Engineer: The surface this nanobody covers on MlaB, an anti-anti-sigma factor of the Shewanella phospholipid uptake system, is an N-terminal strand with a nearby helix and loop.

The target sequence is: MVEFVQQGNICHLKGRLSQDQVIALWPQRQSLLSQDTQILSLSELEYSDSAGVAFLLALVRQHATPLQLCSASAQLKKLIDLYDLQSFFSEEAN

The starting binder is: ELQLVESGGGLVQAGGSLTVSCAASGFSISTLSVGWSRQAPGKERELVAMIERDGSIKYADTVEGRFTISRDNAKNTLYLQMNSLKPEDTAMYYCLALRTTEGGPFVIRRFYWGQGTQVTVSG

Computed backbone of the complex, before any changes:
Amino acid sequence: MVEFVQQGNICHLKGRLSQDQVIALWPQRQSLLSQDTQILSLSELEYSDSAGVAFLLALVRQHATPLQLCSASAQLKKLIDLYDLQSFFSEEAN
Amino acid sequence: ELQLVESGGGLVQAGGSLTVSCAASGFSISTLSVGWSRQAPGKERELVAMIERDGSIKYADTVEGRFTISRDNAKNTLYLQMNSLKPEDTAMYYCLALRTTEGGPFVIRRFYWGQGTQVTVSG
């Protein structure tokens, strides 16, 4: 289960984002984040797989304003490194 | 915890009608955004119909005029009545719900879906 916790311009993802969640959420991907969201925090995302990482990138690409993905877990960072996707993710806002 | 169980799928001839149901338990659907999605073999899952929290209803262009979404809050059940069915409506149909909770400065959105019910439309 994954939750979207909006606080101001930050949305925190909590729980799990794997293939099953990605498939189920895909039809609603354009409405998952408010238009004024600037940061998608991953610090409470306990688990993801490659489908989850691809979904996060899809959210970044479709978002009308710049969206930063921050605070990835060690497990998620390994997936990002494995697929050479470091340029799409940030540890902190620069 | 909200659980969603679909039923009523089956085989139907083109031009026929079928109603699928979604029984919700653990939480009332009366204050939720609820709806249906479907996934045909080899295709992306797509949204079919939604009842938003404010009561407004949206349909995918491909089903508008043929499908009717409704809910019975007393039975905690969501329905999709499908008329004028076509072979391209063949899919697994999934009930879905969005629960929104506000606590202080936070807005929490949690998404739920069932296991699906198969609808097969033969010519």

Analyst: Every effect described here rests on a model's assessment of a predicted interface, so structures and outcomes alike are computed, not measured. Numbering runs sequentially along each chain, without an antibody scheme.

Engineer: What do R109L and F111L do in the binder's CDR3 loop?

Analyst: They are predicted to destabilize the complex greatly. R109 pairs its backbone with target F4 and hydrogen-bonds to the backbone of target S31 and L32, while F111 nestles among target F4, L25, Q28 and L32. The variant has no reliable placement, and neither leucine can be blamed alone. The start remains the working design.

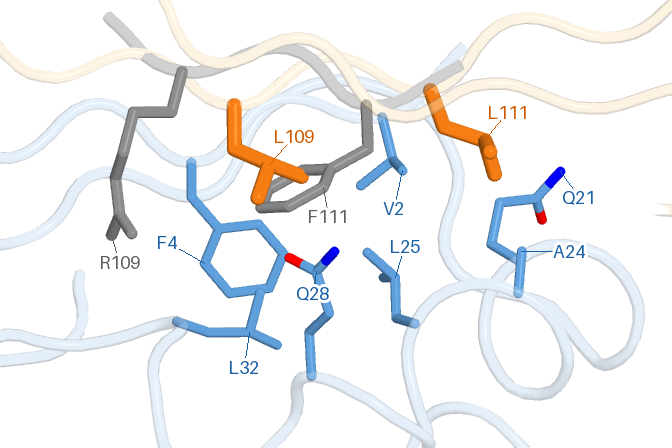
R109L and F111L are shown near target F4, L25 and L32, with old side chains gray, new ones orange and target residues blue. Dashes in these pictures mark polar contacts in a single prediction; the description keeps to bonds found in a majority of the models.

Engineer: What about F106K, in the same loop?

Analyst: It ranks lower. F106 lies against V5 and Q7 on the target strand, and with lysine the binder's position becomes uncertain. The ring may cover that patch better in this background.

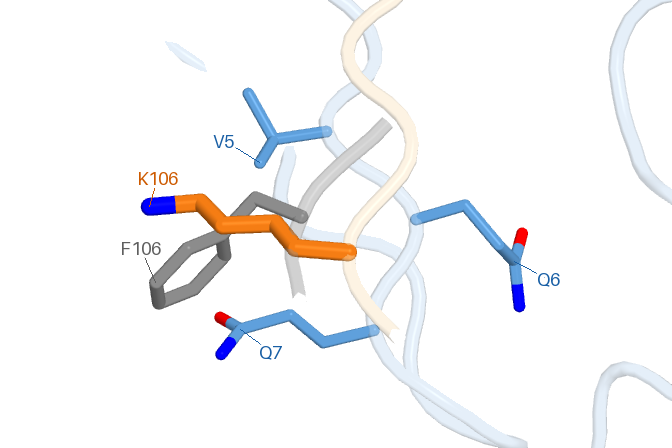
F106K appears beside target V5, Q6 and Q7.

Engineer: And G104P with I108K, also in CDR3?

Analyst: The predicted effect is positive, and this becomes the working design. Position 104 makes no lasting target contact before or after. K108 keeps isoleucine's contact with target V5 and also reaches target E3. Proline may stiffen the loop, or lysine may suit the acidic neighbor, but their contributions cannot be separated.

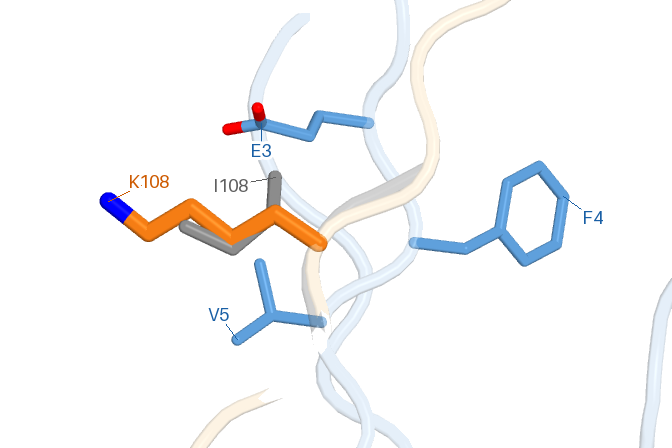
I108K is drawn with target E3, F4 and V5.

Engineer: How do V107H, R110L and F111V fare?

Analyst: That design ranks far lower. In the working design, V107 pairs backbones with target Q6, R110 touches target M1, and F111 fills the space between strand and helix. The variant cannot be placed with confidence. Valine probably underfills that space, though the other mutations may matter too.

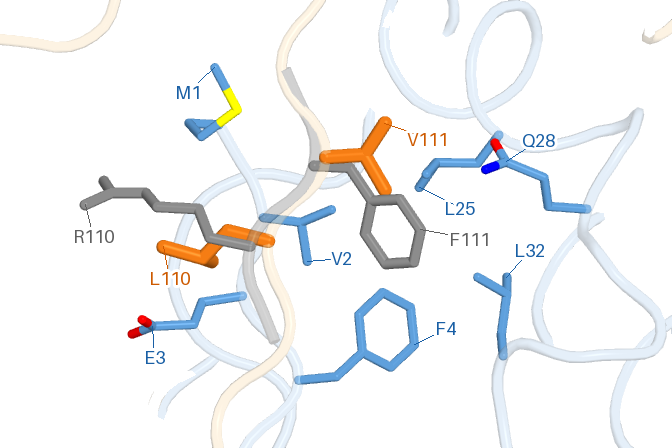
F111V and R110L are overlaid on the earlier pose near target M1, E3, F4 and L25.

Engineer: What does K108V do by itself?

Analyst: It is predicted to stabilize the complex and is carried forward. V108 still rests on target V5 but gives up target E3, and binder framework residue E44 stops packing against target W26. Those losses do not explain a gain. Valine's preference for strand conformations might.

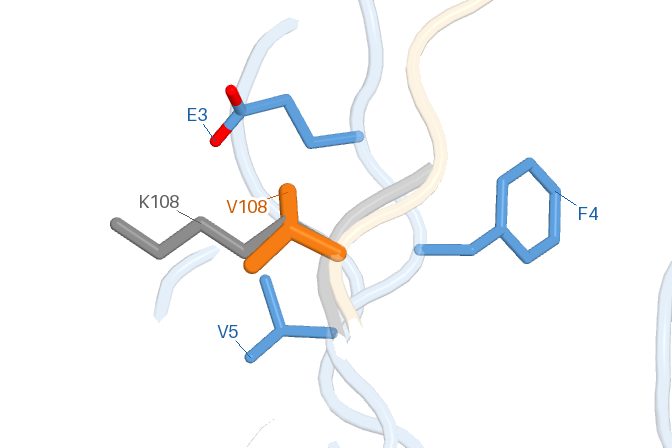
K108V sits beside target E3, F4 and V5.

Engineer: Suppose P105L, V107L and F111H come together?

Analyst: They are predicted to be deleterious, and the binder sits differently. Its position 105 moves from target Q7 to V2, D20 and A24, while 107 swaps backbone pairing with target Q6 for V2 and F4. H111 leaves the pocket around target F4 for Q6 and Q7. The loop thus meets the strand in another, apparently less favorable, alignment.

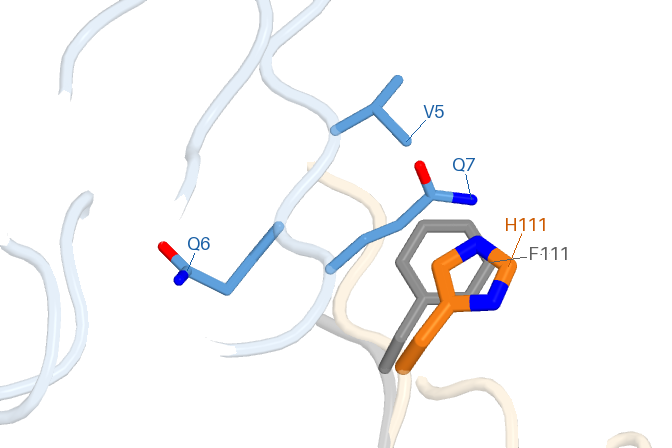
F111H is shown near target V5, Q6 and Q7, with the old binder overlaid on the new pose.

Engineer: What happens with V108W and R109L?

Analyst: The predicted effect is strongly negative. V108 covers target V5, and R109 links the target's strand to its loop, but no dependable arrangement emerges for the replacements. Leucine cannot donate side-chain hydrogen bonds, and tryptophan may be too bulky.

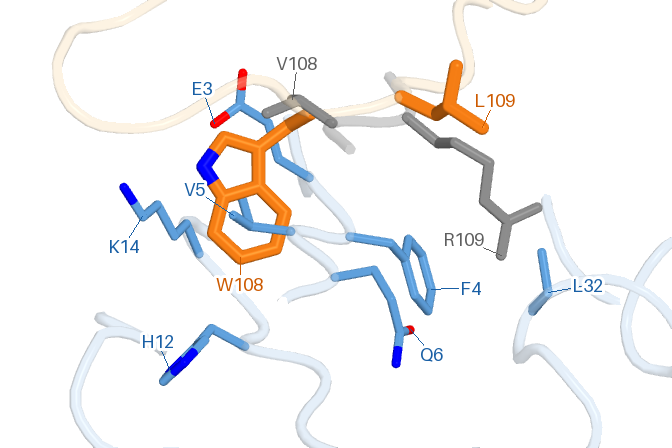
V108W and R109L are overlaid on the earlier pose near target F4, V5 and L32.

Engineer: How does F106K fare on this working design?

Analyst: It ranks far lower. The ring that covers target V5 and Q7 is gone, and the binder has no clear placement. A flexible, charged chain seems a poor substitute with these neighbors.

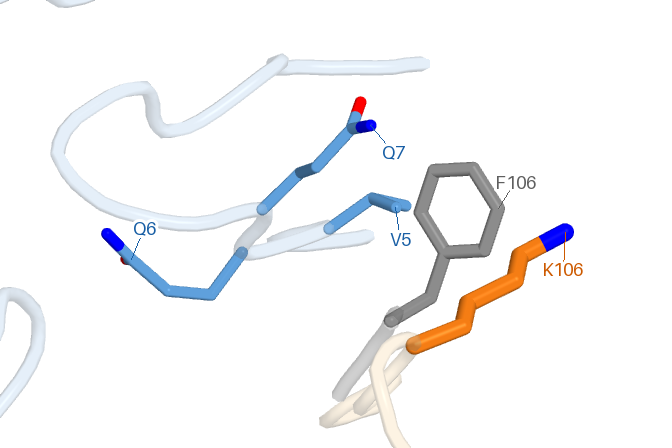
F106K is overlaid on the earlier pose beside target V5 and Q7.

Engineer: And F106N?

Analyst: This is predicted to destabilize the complex. N106 still touches target V5 but loses Q7, plausibly because asparagine is too short to span the patch.

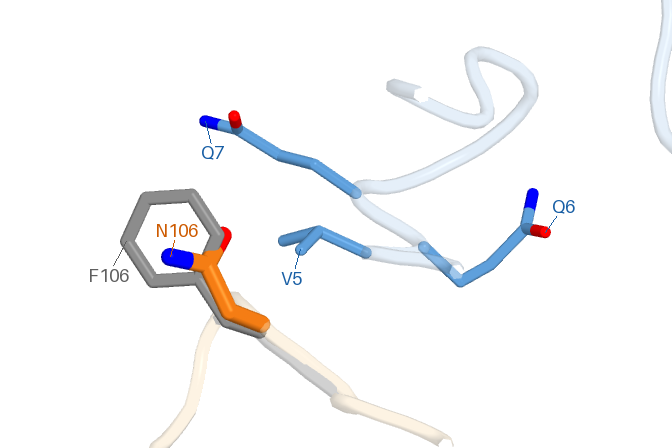
F106N appears with target V5, Q6 and Q7.

Engineer: What about P105E with R109A?

Analyst: The pair is predicted to be highly deleterious. P105 leans on target Q7, and R109 reaches the backbone of target S31 and L32. The new contacts are uncertain. Alanine cannot reach that far, and removing proline may also loosen CDR3.

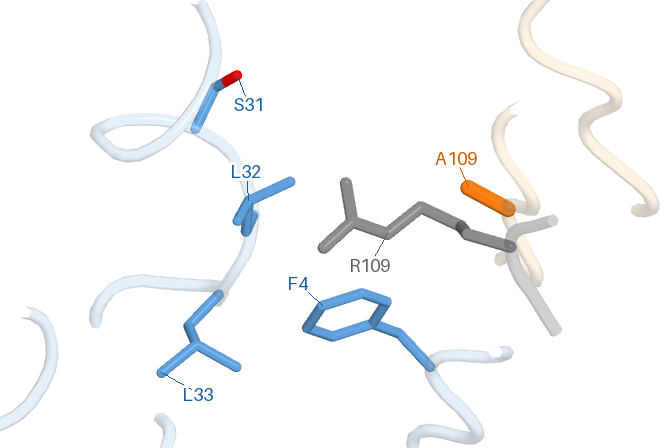
R109A is overlaid on the earlier pose near target F4, S31 and L32.

Engineer: How about V107T and R110I?

Analyst: That design ranks much lower, with no trustworthy placement. In the working design, V107 bonds to the backbone of target Q6, while R110 touches target M1 and forms a salt bridge with target E3. Threonine could preserve a backbone bond, but isoleucine cannot pair charges, so position 110 is a plausible, unproven cause.

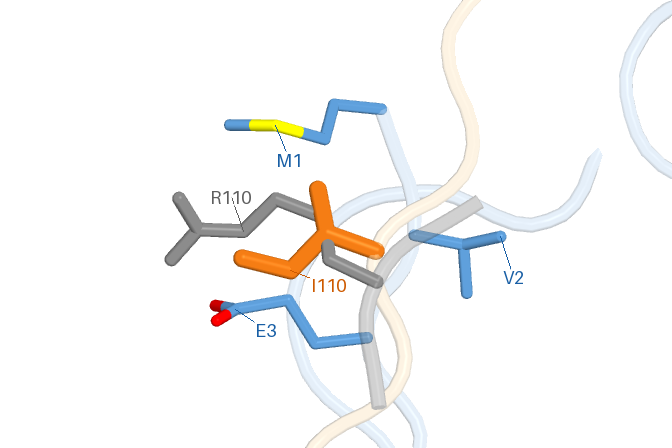
R110I is drawn beside target M1, V2 and E3.

Engineer: What do R109E and Y112L do?

Analyst: They are predicted to destabilize the complex severely, leaving its geometry unresolved. Glutamate cannot replace arginine as a donor to the target loop's backbone carbonyls. Y112L, at the end of CDR3, also removes a ring that rests against target M1. Either could contribute.

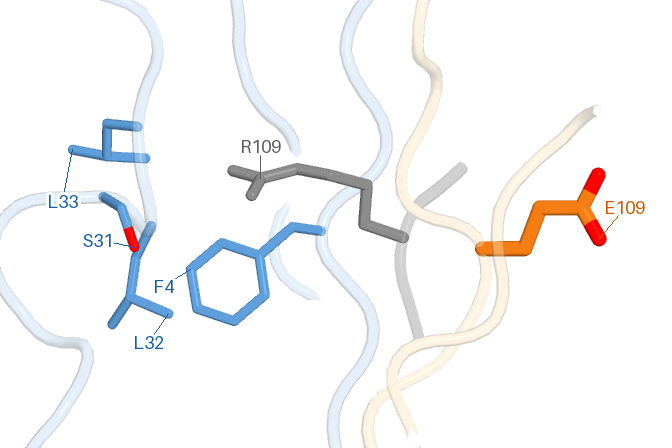
R109E is overlaid on the earlier pose near target F4, S31 and L32.

Engineer: And V108M alone?

Analyst: Its predicted effect is large and negative. M108 contacts target V5 just as valine does, and binder E44 regains its packing against target W26, so the contacts do not explain the drop.

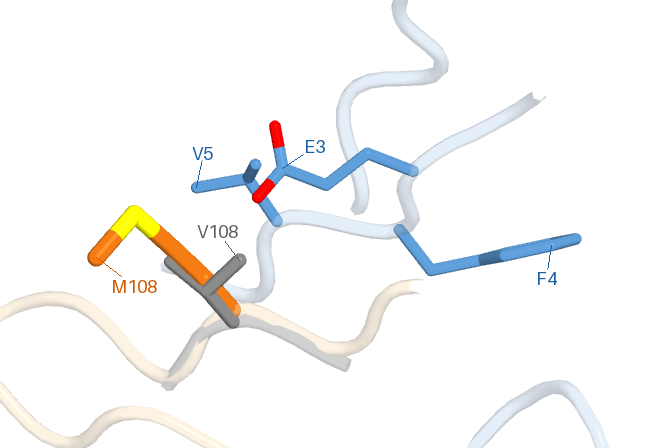
V108M appears next to target E3, F4 and V5.

Engineer: What about combining F106K, V108K and F111Y?

Analyst: The combination is predicted to be beneficial and becomes the working design. Y111 stays among target F4, L25, Q28 and L32 and adds a backbone-to-backbone hydrogen bond with target V2. K106 keeps target V5 and Q7, and K108 touches target E3 as well as V5. Binder E44 packs against target W26 again, while R109 loses its bond to target S31 and its packing against L32.

Lysine at either 106 or 108 ranks below the residue it replaces in earlier single comparisons. Tyrosine may compensate, or the mutations may cooperate, but no design isolates F111Y.

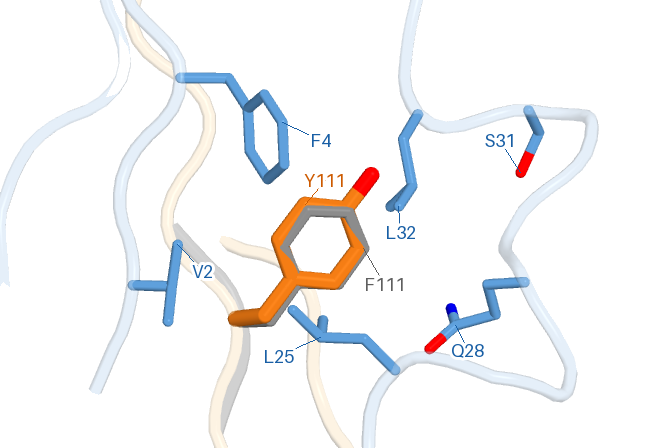
F111Y is shown among target V2, F4, L25, Q28 and L32.

Engineer: How do V107Y and Y111I compare with that?

Analyst: They rank far lower. V107 and Y111 pair backbones with target Q6 and V2 respectively, and the variant has no settled position. Isoleucine may fill the pocket less well than a flat ring, while tyrosine at 107 may crowd the strand.

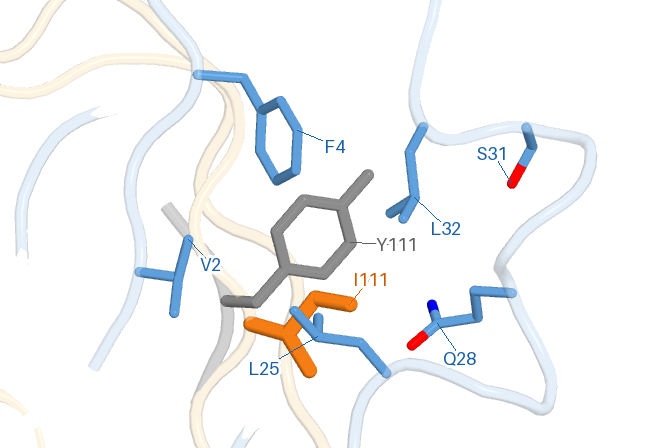
Y111I is overlaid on the earlier pose near target F4, L25 and L32.

Engineer: And L96I with Y111V?

Analyst: These are predicted to be strongly deleterious, and the new contacts are unclear. L96, at the base of CDR3, only grazes target Q28, whereas Y111 packs extensively. Losing the ring is the likelier cause, though it is not isolated.

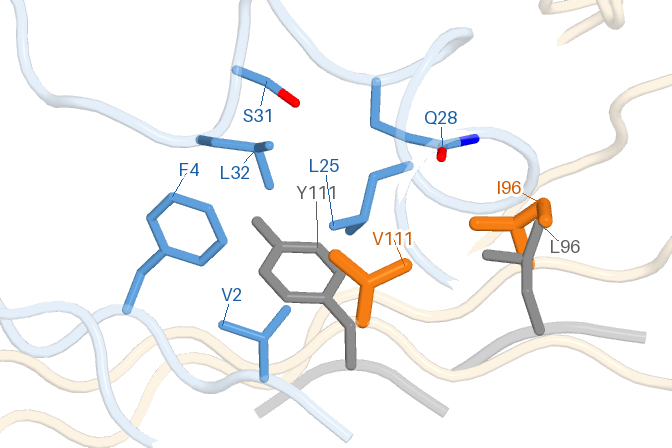
Y111V and L96I appear near target F4, L25, Q28 and L32.

Engineer: What about L96V, T101I and P105L, all in CDR3?

Analyst: The design ranks much lower. V96 loses the faint contact with target Q28, position 101 has no steady contact either way, and L105 merely brushes target Q6 and Q7 where proline rested against Q7. Elsewhere, R110 loses packing with target E3, Y111 its bond to target V2, and framework W113 its contact with target L25. That suggests a change in loop shape spreading along the interface.

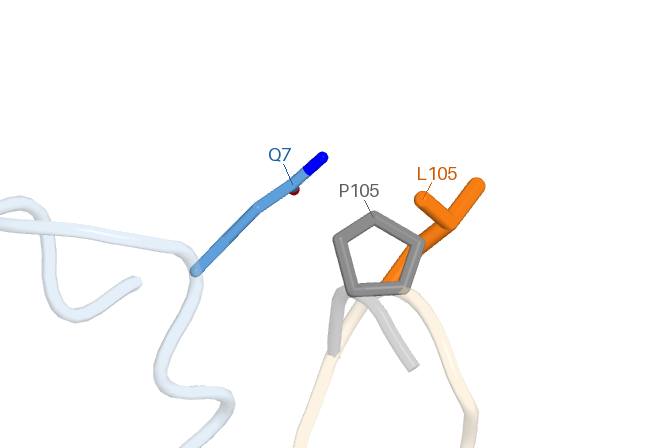
P105L is drawn beside target Q7.

Engineer: What does R109N do?

Analyst: It is predicted to destabilize the complex sharply, with no reliable placement. R109 pairs with target F4 while bonding to the backbone of target L32. Asparagine is polar but shorter and uncharged, so this single mutation suggests that arginine's reach or charge matters.

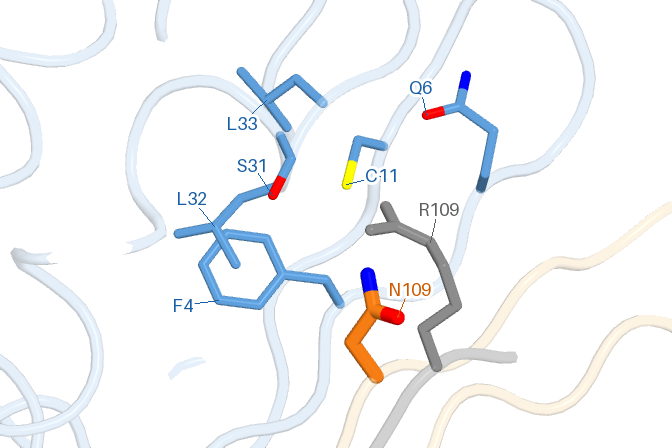
R109N is shown with target F4, S31 and L32.

Engineer: And Y111H?

Analyst: The predicted effect is strongly negative, and the binder's position is again uncertain. Histidine keeps a ring, but its smaller, more polar one probably suits target F4, L25 and L32 less well than tyrosine's.

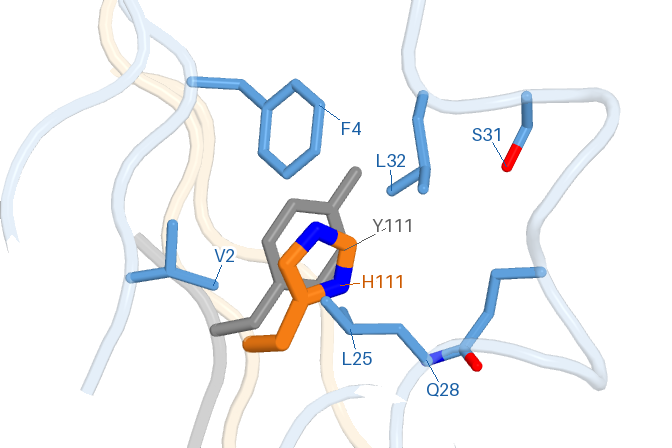
Y111H appears among target V2, F4, L25, Q28 and L32.

Engineer: Which design ranks highest overall?

Analyst: The one carrying G104P, F106K, I108K and F111Y relative to the start. It ranks far higher than the start, with moderate confidence in its predicted interface.

Its sequence is: ELQLVESGGGLVQAGGSLTVSCAASGFSISTLSVGWSRQAPGKERELVAMIERDGSIKYADTVEGRFTISRDNAKNTLYLQMNSLKPEDTAMYYCLALRTTEGPPKVKRRYYWGQGTQVTVSG

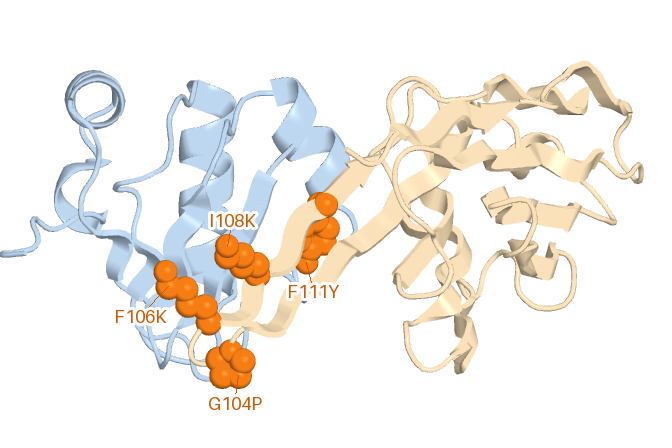
The whole complex shows the target in pale blue and the binder in pale orange, with side chains that differ from the start as orange spheres.

Engineer: So what does this target want from a binder?

Analyst: The predictions favor a CDR3 that runs along the target's first strand, with binder positions 107, 109 and 111 pairing backbones with target Q6, F4 and V2. They favor arginine at 109 to reach the target loop, and tyrosine or phenylalanine at 111 to fill the pocket. Binder framework residues E44, R45 and W113 cover the helix, though they are never varied. Keeping P105, V107 and R110, the partner of target E3, looks sensible, but that evidence comes from combined mutations.

Binder positions 106 and 108 seem to depend on context. Phenylalanine and valine respectively lead in single comparisons, yet lysines fit alongside Y111. The predictions disfavor asparagine at 106, methionine at 108, shorter or acidic residues at 109, and aliphatic residues or histidine at 111.